The target is a DUF736 domain-containing protein from Sphingopyxis: MAAIGIVSGTIDKGFVGQIRTLSIRAAIEIRANRSKSADVQPDYRIWSDDVEIGAGWIRFSETSGKRYVSLNFAAPEFGPRRIYANLGRAAGQDRDDVFAILWNPVD

The starting binder is a nanobody, numbered sequentially along its chain: EVQLVESGGGLVQPGRSLTLSCAASGFTGPIILIGWYRQAPGKQRELVAAIIVGFTFYADSVKGRFTISRDNAKNSIYLQMNSLRPEDTALYYCAAKIPRDLSREYWGQGTQVTVSS

A model of the two together, with the target as the first chain:
């Protein structure tokens, strides 16, 4: 999986960071969705300035049983298809509050 | 107590340079975003340049002209503004976020930059 950005924060509070691909450089916030009332609603909404560009969910890994954050990005800048990613271990970081945005190419 | 204090604003002619400074104090942990916003009259505040999770970010309108830097020894960040244009006229704010309190934004009082002949 390829890293397309980096963020910092916690599952409870959300995350701040940036998308860094060859063509996209955007400061983003992954904001906790405090008004969530159903499982189908996202746990997070993703913003760049005043523009909502995606959503996120807290998932459990079947292998480790640990929580992780799954994201999708859906905005014109990403083209007609949604971009799926997970927050995961950031290369070269030993802080527990820094995460890579790991692109998950799906068909 | 977290404080951000800006300095270095002023009136300059187009094509000239200014350096803005922001002294940061009272932070007890790492800062995940620190940088500069600006607000021109009648416009929304916009992020100009920042260090976000260890990487620099620049708005498209200032790339190649503005450079952000940090002096960890002085707990300060700087914005070098070259080739200034009238459209860069704005109140410039230093701002910061920390990972443990993303609901709280820390802002300076602002320093005015006016680019006019």
């Amino acid at each position: 999986m390829a890293a397309i950005g980096i963020v910092s924060g916690t599952i409870d509070k959300g995350f701040v960071g940036q998308i860094r691909t060859l063509s996209i450089r955007a400061a983003i916030e992954i904001r906790a969705n405090r008004s969530k009332s159903a499982d189908v609603q996202p746990d997070y909404r993703i913003w760049s300035d005043d523009v909502e560009i995606g959503a996120g969910w807290i998932r459990f890994s079947e292998t480790s049983g640990k929580r992780y954050v799954s994201l999708n990005f859906a905005a014109p800048e990403f083209g007609p298809r949604r971009i799926y990613a997970n927050l995961g271990r950031a290369a070269g970081q030993d802080r527990d509050d820094v995460f890579a945005i790991l692109w998950n190419p799906v068909d | 107590e977290v404080q951000l204090v800006e300095s270095g604003g002023g009136l300059v002619q187009p094509g000239r340079s200014l350096t803005l400074s922001c002294a940061a104090s009272g932070f007890t942990g790492p800062i995940i975003l620190i940088g500069w916003y600006r607000q021109a009259p009648g416009k929304q505040r916009e992020l100009v340049a920042a260090i976000i999770v260890g990487f620099t970010f620049y708005a498209d309108s200032v790339k190649g002209r503005f450079t952000i830097s940090r002096d960890n020894a002085k707990n300060s960040i700087y914005l070098q503004m070259n080739s200034l244009r009238p459209e860069d006229t704005a109140l410039y704010y230093c701002a910061a976020k920390i990972p443990r309190d993303l609901s709280r934004e820390y802002w300076g009082q602002g320093t005015q930059v006016t680019v006019s002949s």

Nothing here is measured; every structure and outcome is a computed prediction.

Step 1. The starting design has no reliable pose, so its CDR2 residue Ile52 has no assignable contacts. Might the Ile52Glu variant be expected to bind the target more poorly?

Prediction: Yes, poorer binding is expected, and the start remains the incumbent, the best design so far. The variant cannot be placed reliably either, so contacts do not explain the loss.

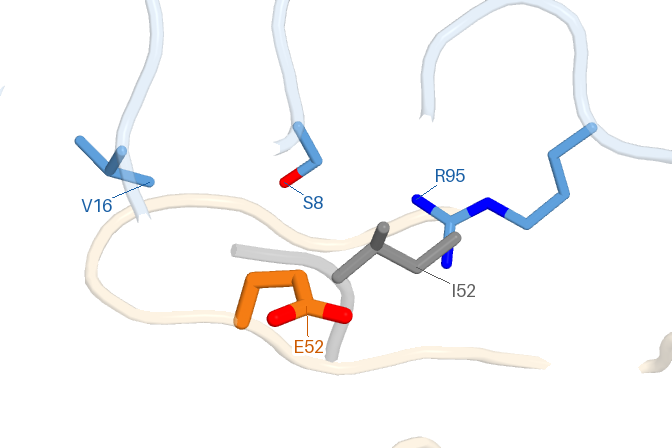
Ile52Glu near target Ser8, Val16 and Arg95, with the old binder laid onto the new pose, the old side chain gray, the new one orange and target residues blue. Dashes in these pictures mark polar contacts in a single prediction; the text counts only contacts that most of the models share.

Step 2. Binder Pro30, in CDR1, likewise has no established partner. How does predicted affinity change with Pro30Leu?

Prediction: It falls, and the swap is dropped. The pose is still uncertain. Proline may help shape the loop in a way leucine cannot, but no contact supports that guess.

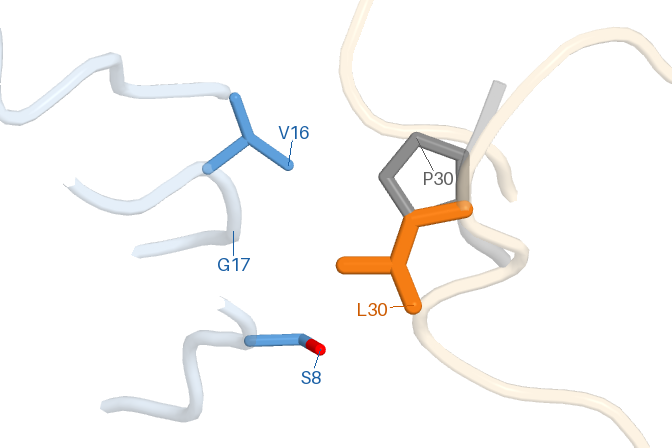
Pro30Leu near target Ser8, Val16 and Gly17, with the old binder laid onto the new pose.

Step 3. Binder Pro99 lies in CDR3, its contacts also unknown. Would the Pro99His variant be expected to bind better or worse than the incumbent?

Prediction: Worse, so the incumbent stays. With no trustworthy pose for either design, the cause remains open.

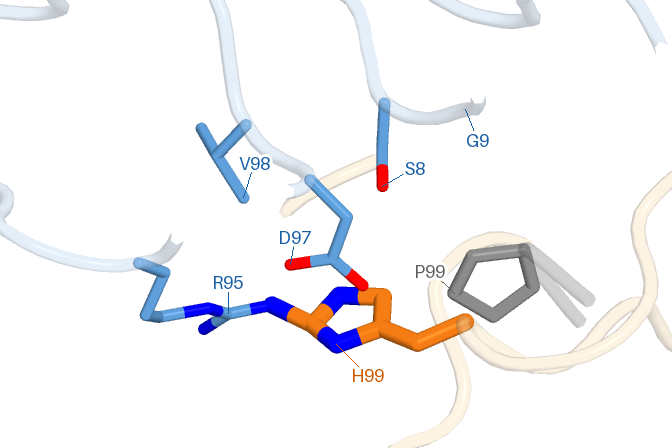
Pro99His with target Gly9, Arg95 and Asp97.

Step 4. Glu105Arg reverses the charge of a binder CDR3 residue with no defined contacts. Is it predicted to hurt binding?

Prediction: No, it should help, and the variant becomes the incumbent. The binder now has a credible pose, in which Arg105 forms a salt bridge with target Glu29. The swap probably turns repulsion between two acids into attraction.

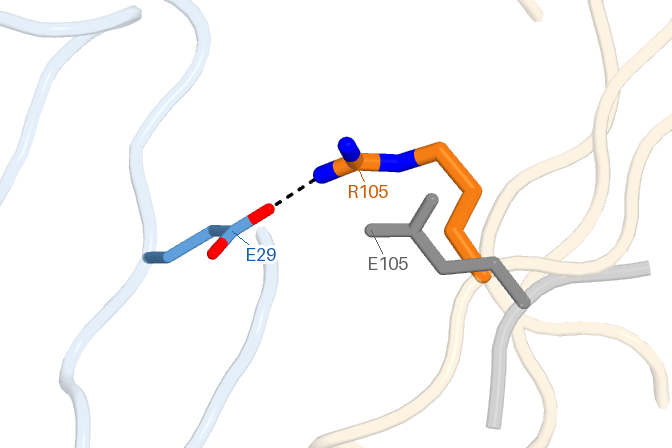
Glu105Arg with target Glu29.

Step 5. In CDR2, Val53 rests on target Ile6, Val7, Ser8 and Val98, while Phe55 lies against target Ile6 and Arg20 and makes a backbone hydrogen bond to Gln18. In CDR3, Leu102 covers target Gly14, Phe15 and Val16. Do Val53His, Phe55Glu and Leu102Gln together raise predicted binding?

Prediction: They do not; they lower it sharply and are discarded. The binder no longer settles into a dependable pose. Making three hydrophobic contact residues polar probably removes much of the nonpolar packing, though the blame cannot be divided among them.

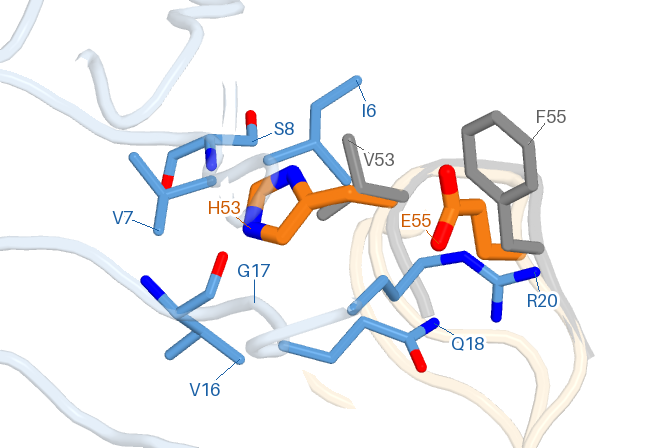
Val53His and Phe55Glu near target Ile6, Val7, Ser8, Gln18 and Arg20, with the variant laid onto the earlier pose.

Step 6. Ile32 in CDR1 touches target Ser8 and Val16, and Thr56 in CDR2 makes a backbone hydrogen bond to target Arg20. Is Ile32Val with Thr56Pro expected to improve, impair or maintain binding?

Prediction: It likely improves binding, and both swaps carry forward. Val32 rests on target Ser8 alone, Pro56 keeps the hydrogen bond, and binder Pro99 now meets target Asp97. Proline may hold the backbone in a shape suited to that bond, but neither swap is tested alone.

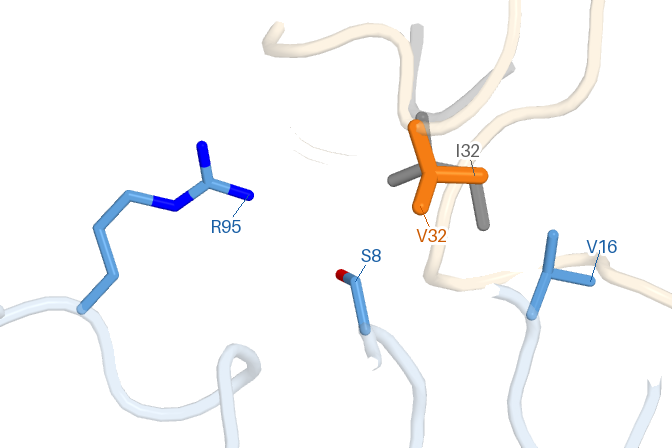
Ile32Val with target Ser8, Val16 and Arg95.

Step 7. Leu33 in CDR1 only grazes target Val16. Binder Phe55 contacts target Ile6, Gln18 and Arg20, and binder Pro99 touches target Asp97. Might a variant with Leu33Ile, Phe55Leu and Pro99Leu be expected to bind more poorly?

Prediction: No; it should bind far better, and it becomes the incumbent. Ile33 sits against target Val16, and Leu99 reaches target Gly9 as well as Asp97. Leu55 gives up target Ile6 but keeps its other partners. Binder Ile52 and Phe57 gain packing against target Gln18 and Arg25, respectively. A closer fit across all three loops is a plausible reason, with no single swap credited.

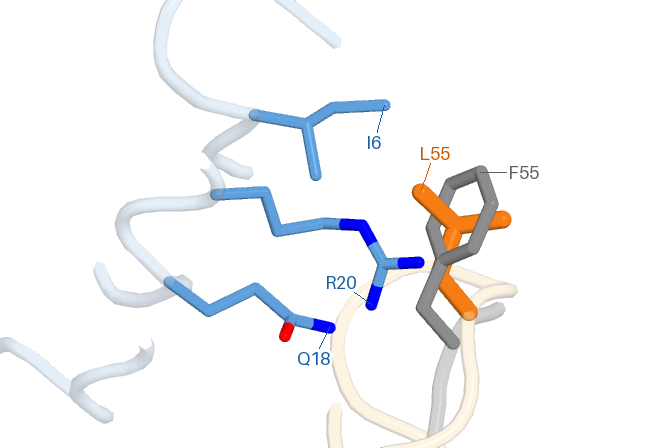
Phe55Leu with target Ile6, Gln18 and Arg20.

Step 8. Binder Pro30 leans on target Arg95. What change in predicted affinity results from Pro30Glu?

Prediction: It holds about steady, and the incumbent stays. Glu30 keeps the contact and adds a salt bridge to Arg95, while binder Val32 loses the contact with target Val16 that it has in the incumbent. A salt bridge to a loop may gain little over leaving both charges in water.

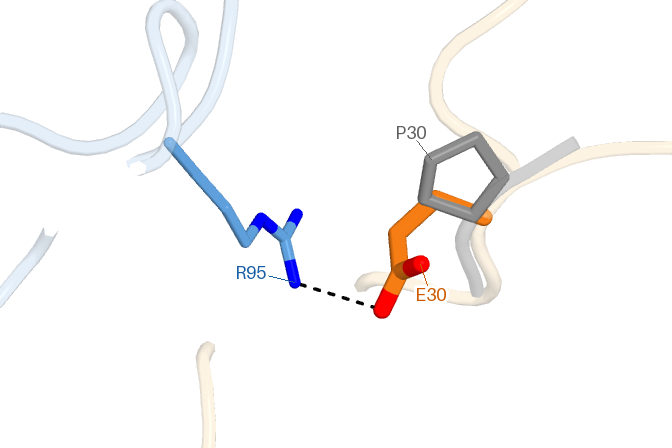
Pro30Glu with target Arg95.

Step 9. Binder Ile52 nestles against target Gly17, Gln18 and Ala27, with a backbone hydrogen bond to Gln18. Phe57, also in CDR2, covers target Arg25 and Ala26, and binder Leu102 covers target Phe15 and Val16. Would Ile52Thr, Phe57His and Leu102Pro together make modelled binding better or worse?

Prediction: Far worse, and none is kept. No reliable pose remains. Added polarity at 52 and 57 and a constrained backbone at 102 could each contribute.

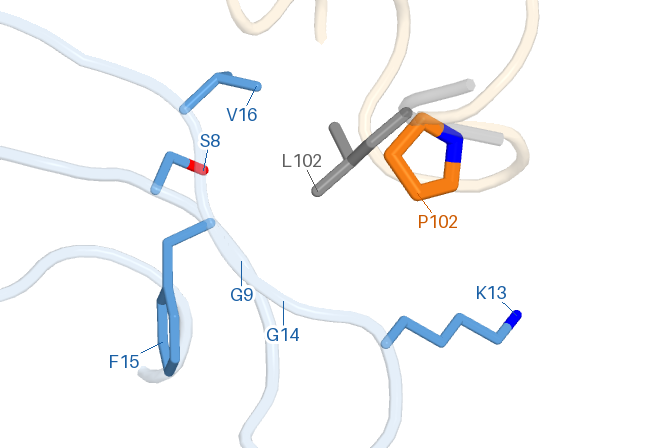
Leu102Pro near target Gly14, Phe15 and Val16, with the variant laid onto the earlier pose.

Step 10. Binder Ile52 and Leu102 start from those same contacts, along target Phe15 to Gln18 and at Ala27. Is Ile52Thr with Leu102Tyr predicted to hurt binding?

Prediction: Yes, modelled binding suffers badly, and the incumbent stands. The pose again becomes uncertain, this time with binder Phe57 intact. Ile52Thr is common to both variants and so is a suspect, but tyrosine may also fit poorly at 102.

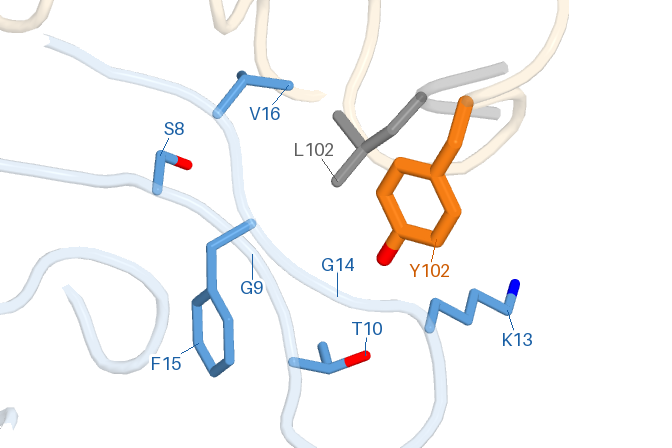
Leu102Tyr near target Lys13, Gly14, Phe15 and Val16, with the variant laid onto the earlier pose.

Step 11. Pro30Asp puts a short acid at the binder position touching target Arg95. Does it raise predicted binding?

Prediction: It does not; expected binding is essentially flat, and proline stays. Asp30 has no lasting contact with the target, which suggests that touching Arg95 contributes little.

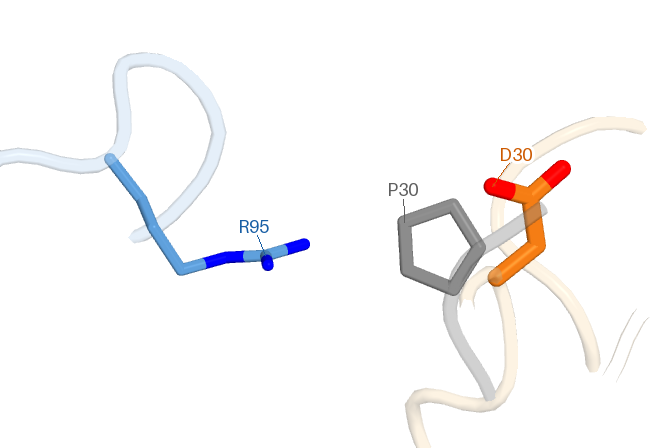
Pro30Asp with target Arg95.

Step 12. Binder Ile33 sits against target Val16. Is Ile33Val expected to improve, impair or maintain binding?

Prediction: It likely maintains binding, leaving the incumbent in place. Val33 still reaches Val16, although binder Val32 no longer does. The smaller branched side chain appears sufficient here.

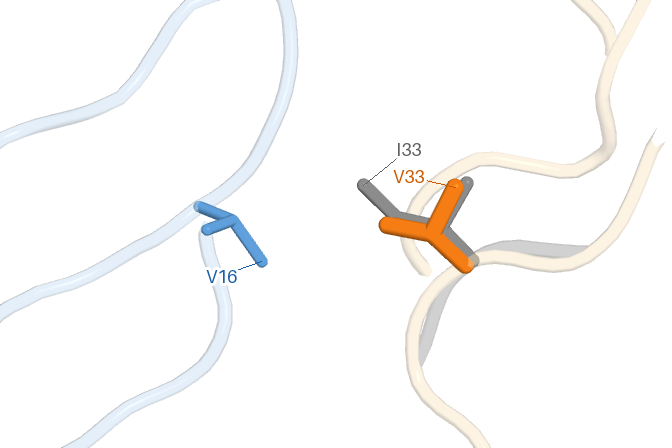
Ile33Val with target Val16.

Step 13. Ile33Phe replaces the same binder residue beside target Val16 with an aromatic one. Might this variant be expected to bind more poorly?

Prediction: No; binding should be similar, and the incumbent is unchanged. Phe33 only brushes Val16, but binder Lys97 now lies against that residue and may compensate.

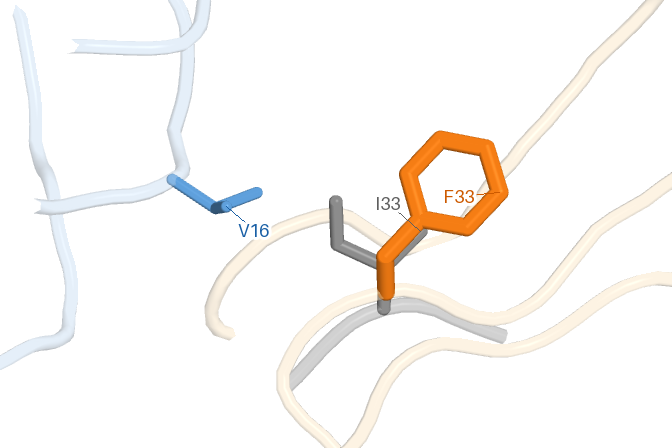
Ile33Phe with target Val16.

Step 14. Binder Ile52 contacts target Gly17, Gln18 and Ala27. How does predicted affinity respond to Ile52Leu?

Prediction: It falls, so isoleucine stays. Leu52 keeps the same partners and the backbone hydrogen bond. Binder Leu99 gains a backbone hydrogen bond to target Lys13, while binder Val32 loses target Val16. These contacts do not clearly explain the drop; isoleucine's branch next to the backbone may better suit an extended conformation along the target strand.

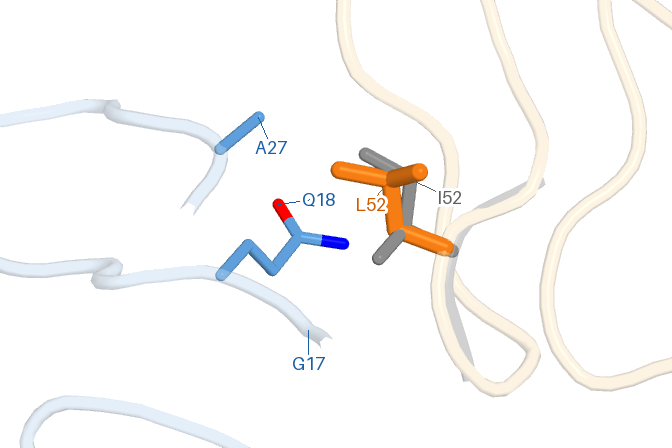
Ile52Leu with target Gly17, Gln18 and Ala27.

Step 15. Binder Pro30 touches target Arg95, and binder Ile52 lies on target Gly17, Gln18 and Ala27. Would Pro30Asp with Ile52Asn be expected to bind better or worse than the incumbent?

Prediction: Far worse, and the pair is dropped. Asp30 finds no stable partner, and Asn52 merely skims the target, without the hydrogen bond to Gln18. Binder Val53 loses target Val7 and Ser8, and binder Leu55 loses target Arg20. Since Pro30Asp alone is about neutral, Ile52Asn is the likely cause, apparently loosening much of CDR2.

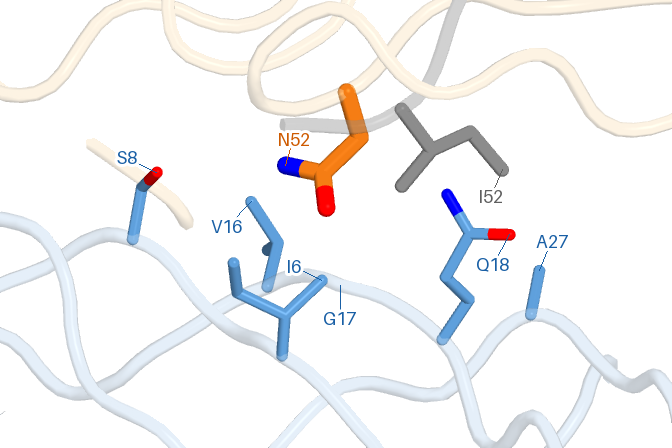
Ile52Asn with target Val16, Gly17, Gln18 and Ala27.

Step 16. Binder Pro30 meets target Arg95, Leu55 meets target Gln18 and Arg20, and Leu102 meets target Phe15 and Val16. Are Pro30Glu, Leu55Asp and Leu102Phe together predicted to hurt binding?

Prediction: Yes, severely, and the incumbent stays. Even so, Glu30 and Asp55 form salt bridges with target Arg95 and Arg20, Phe102 extends to target Gly9, Lys13 and Gly14, and binder Lys97 reaches target Val16. Binder Pro56, however, loses its backbone hydrogen bond to Arg20. Pro30Glu alone is about neutral, so the charge at 55 or the bulk at 102 probably disturbs the fit.

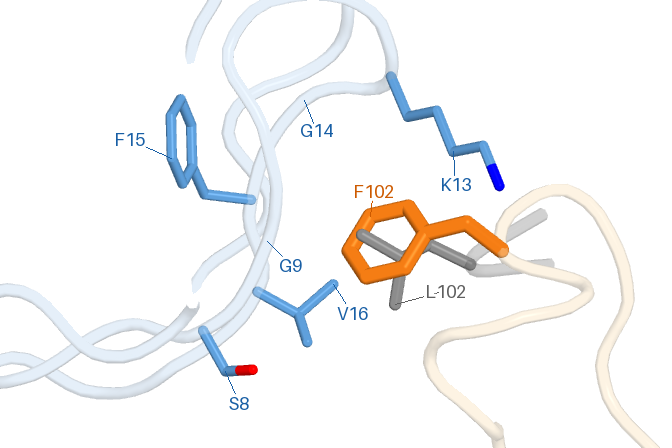
Leu102Phe with target Gly9, Lys13, Gly14, Phe15 and Val16.

Step 17. Binder Pro30 rests on target Arg95, and binder Pro56 makes its backbone hydrogen bond to target Arg20. Does Pro30Asp with Pro56Ile raise predicted binding?

Prediction: It does not; it lowers it, and neither swap is kept. Asp30 only grazes Arg95, and Ile56 retains the hydrogen bond. Given how little Pro30Asp does alone, Pro56Ile is probably responsible, perhaps through lost rigidity, since the contact itself is unchanged.

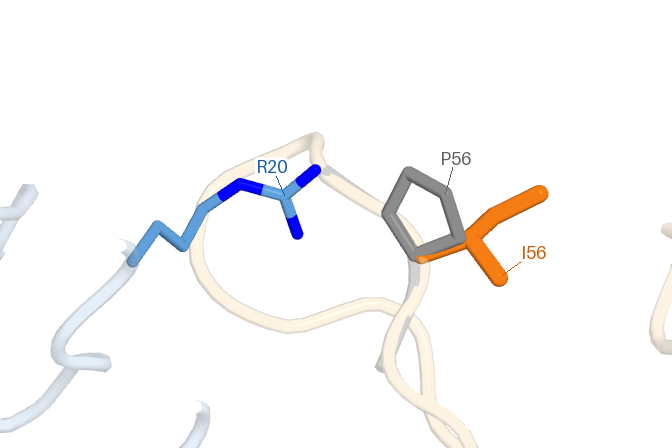
Pro56Ile with target Arg20.

The best design overall is the incumbent from step 7, which carries Ile32Val, Leu33Ile, Phe55Leu, Thr56Pro, Pro99Leu and Glu105Arg. It has a confidently modelled interface and is predicted to bind far better than the start.

Its sequence is: EVQLVESGGGLVQPGRSLTLSCAASGFTGPIVIIGWYRQAPGKQRELVAAIIVGLPFYADSVKGRFTISRDNAKNSIYLQMNSLRPEDTALYYCAAKILRDLSRRYWGQGTQVTVSS

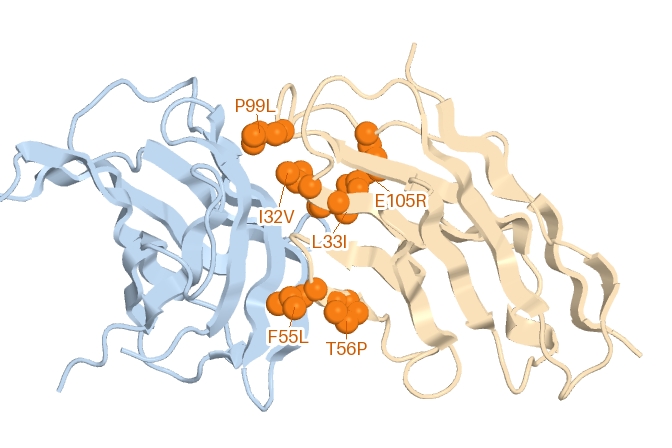
The whole final complex, with the target pale blue, the binder pale orange and the side chains that differ from the start as orange spheres.

The predictions favor a binder that lays hydrophobic side chains across the target's strands, with backbone hydrogen bonds from CDR2 to target Gln18 and Arg20. Binder position 52 has the clearest preference: isoleucine, for which even leucine is a poorer substitute. Proline is favored at 56. Val53, Leu55 and Phe57 complete this surface, although their swaps come only in combinations.

In CDR3, the predictions favor arginine at 105, opposite target Glu29. The best design also places Leu99 on target Gly9 and Asp97 and Leu102 on target Phe15 and Val16, while binder Arg100 makes a backbone hydrogen bond to target Lys13. CDR1, where Val32 touches target Ser8 and Val16, is more forgiving. Isoleucine, valine and phenylalanine serve about equally at 33, as do proline, glutamate and aspartate at 30, though leucine at 30 is unfavorable in the starting design.

The predictions argue against an acid at 105, polar residues at 52, and combinations that make the hydrophobic CDR2 surface polar while replacing Leu102. They give no reason to trade close packing or a backbone hydrogen bond for extra salt bridges to target Arg95 or Arg20.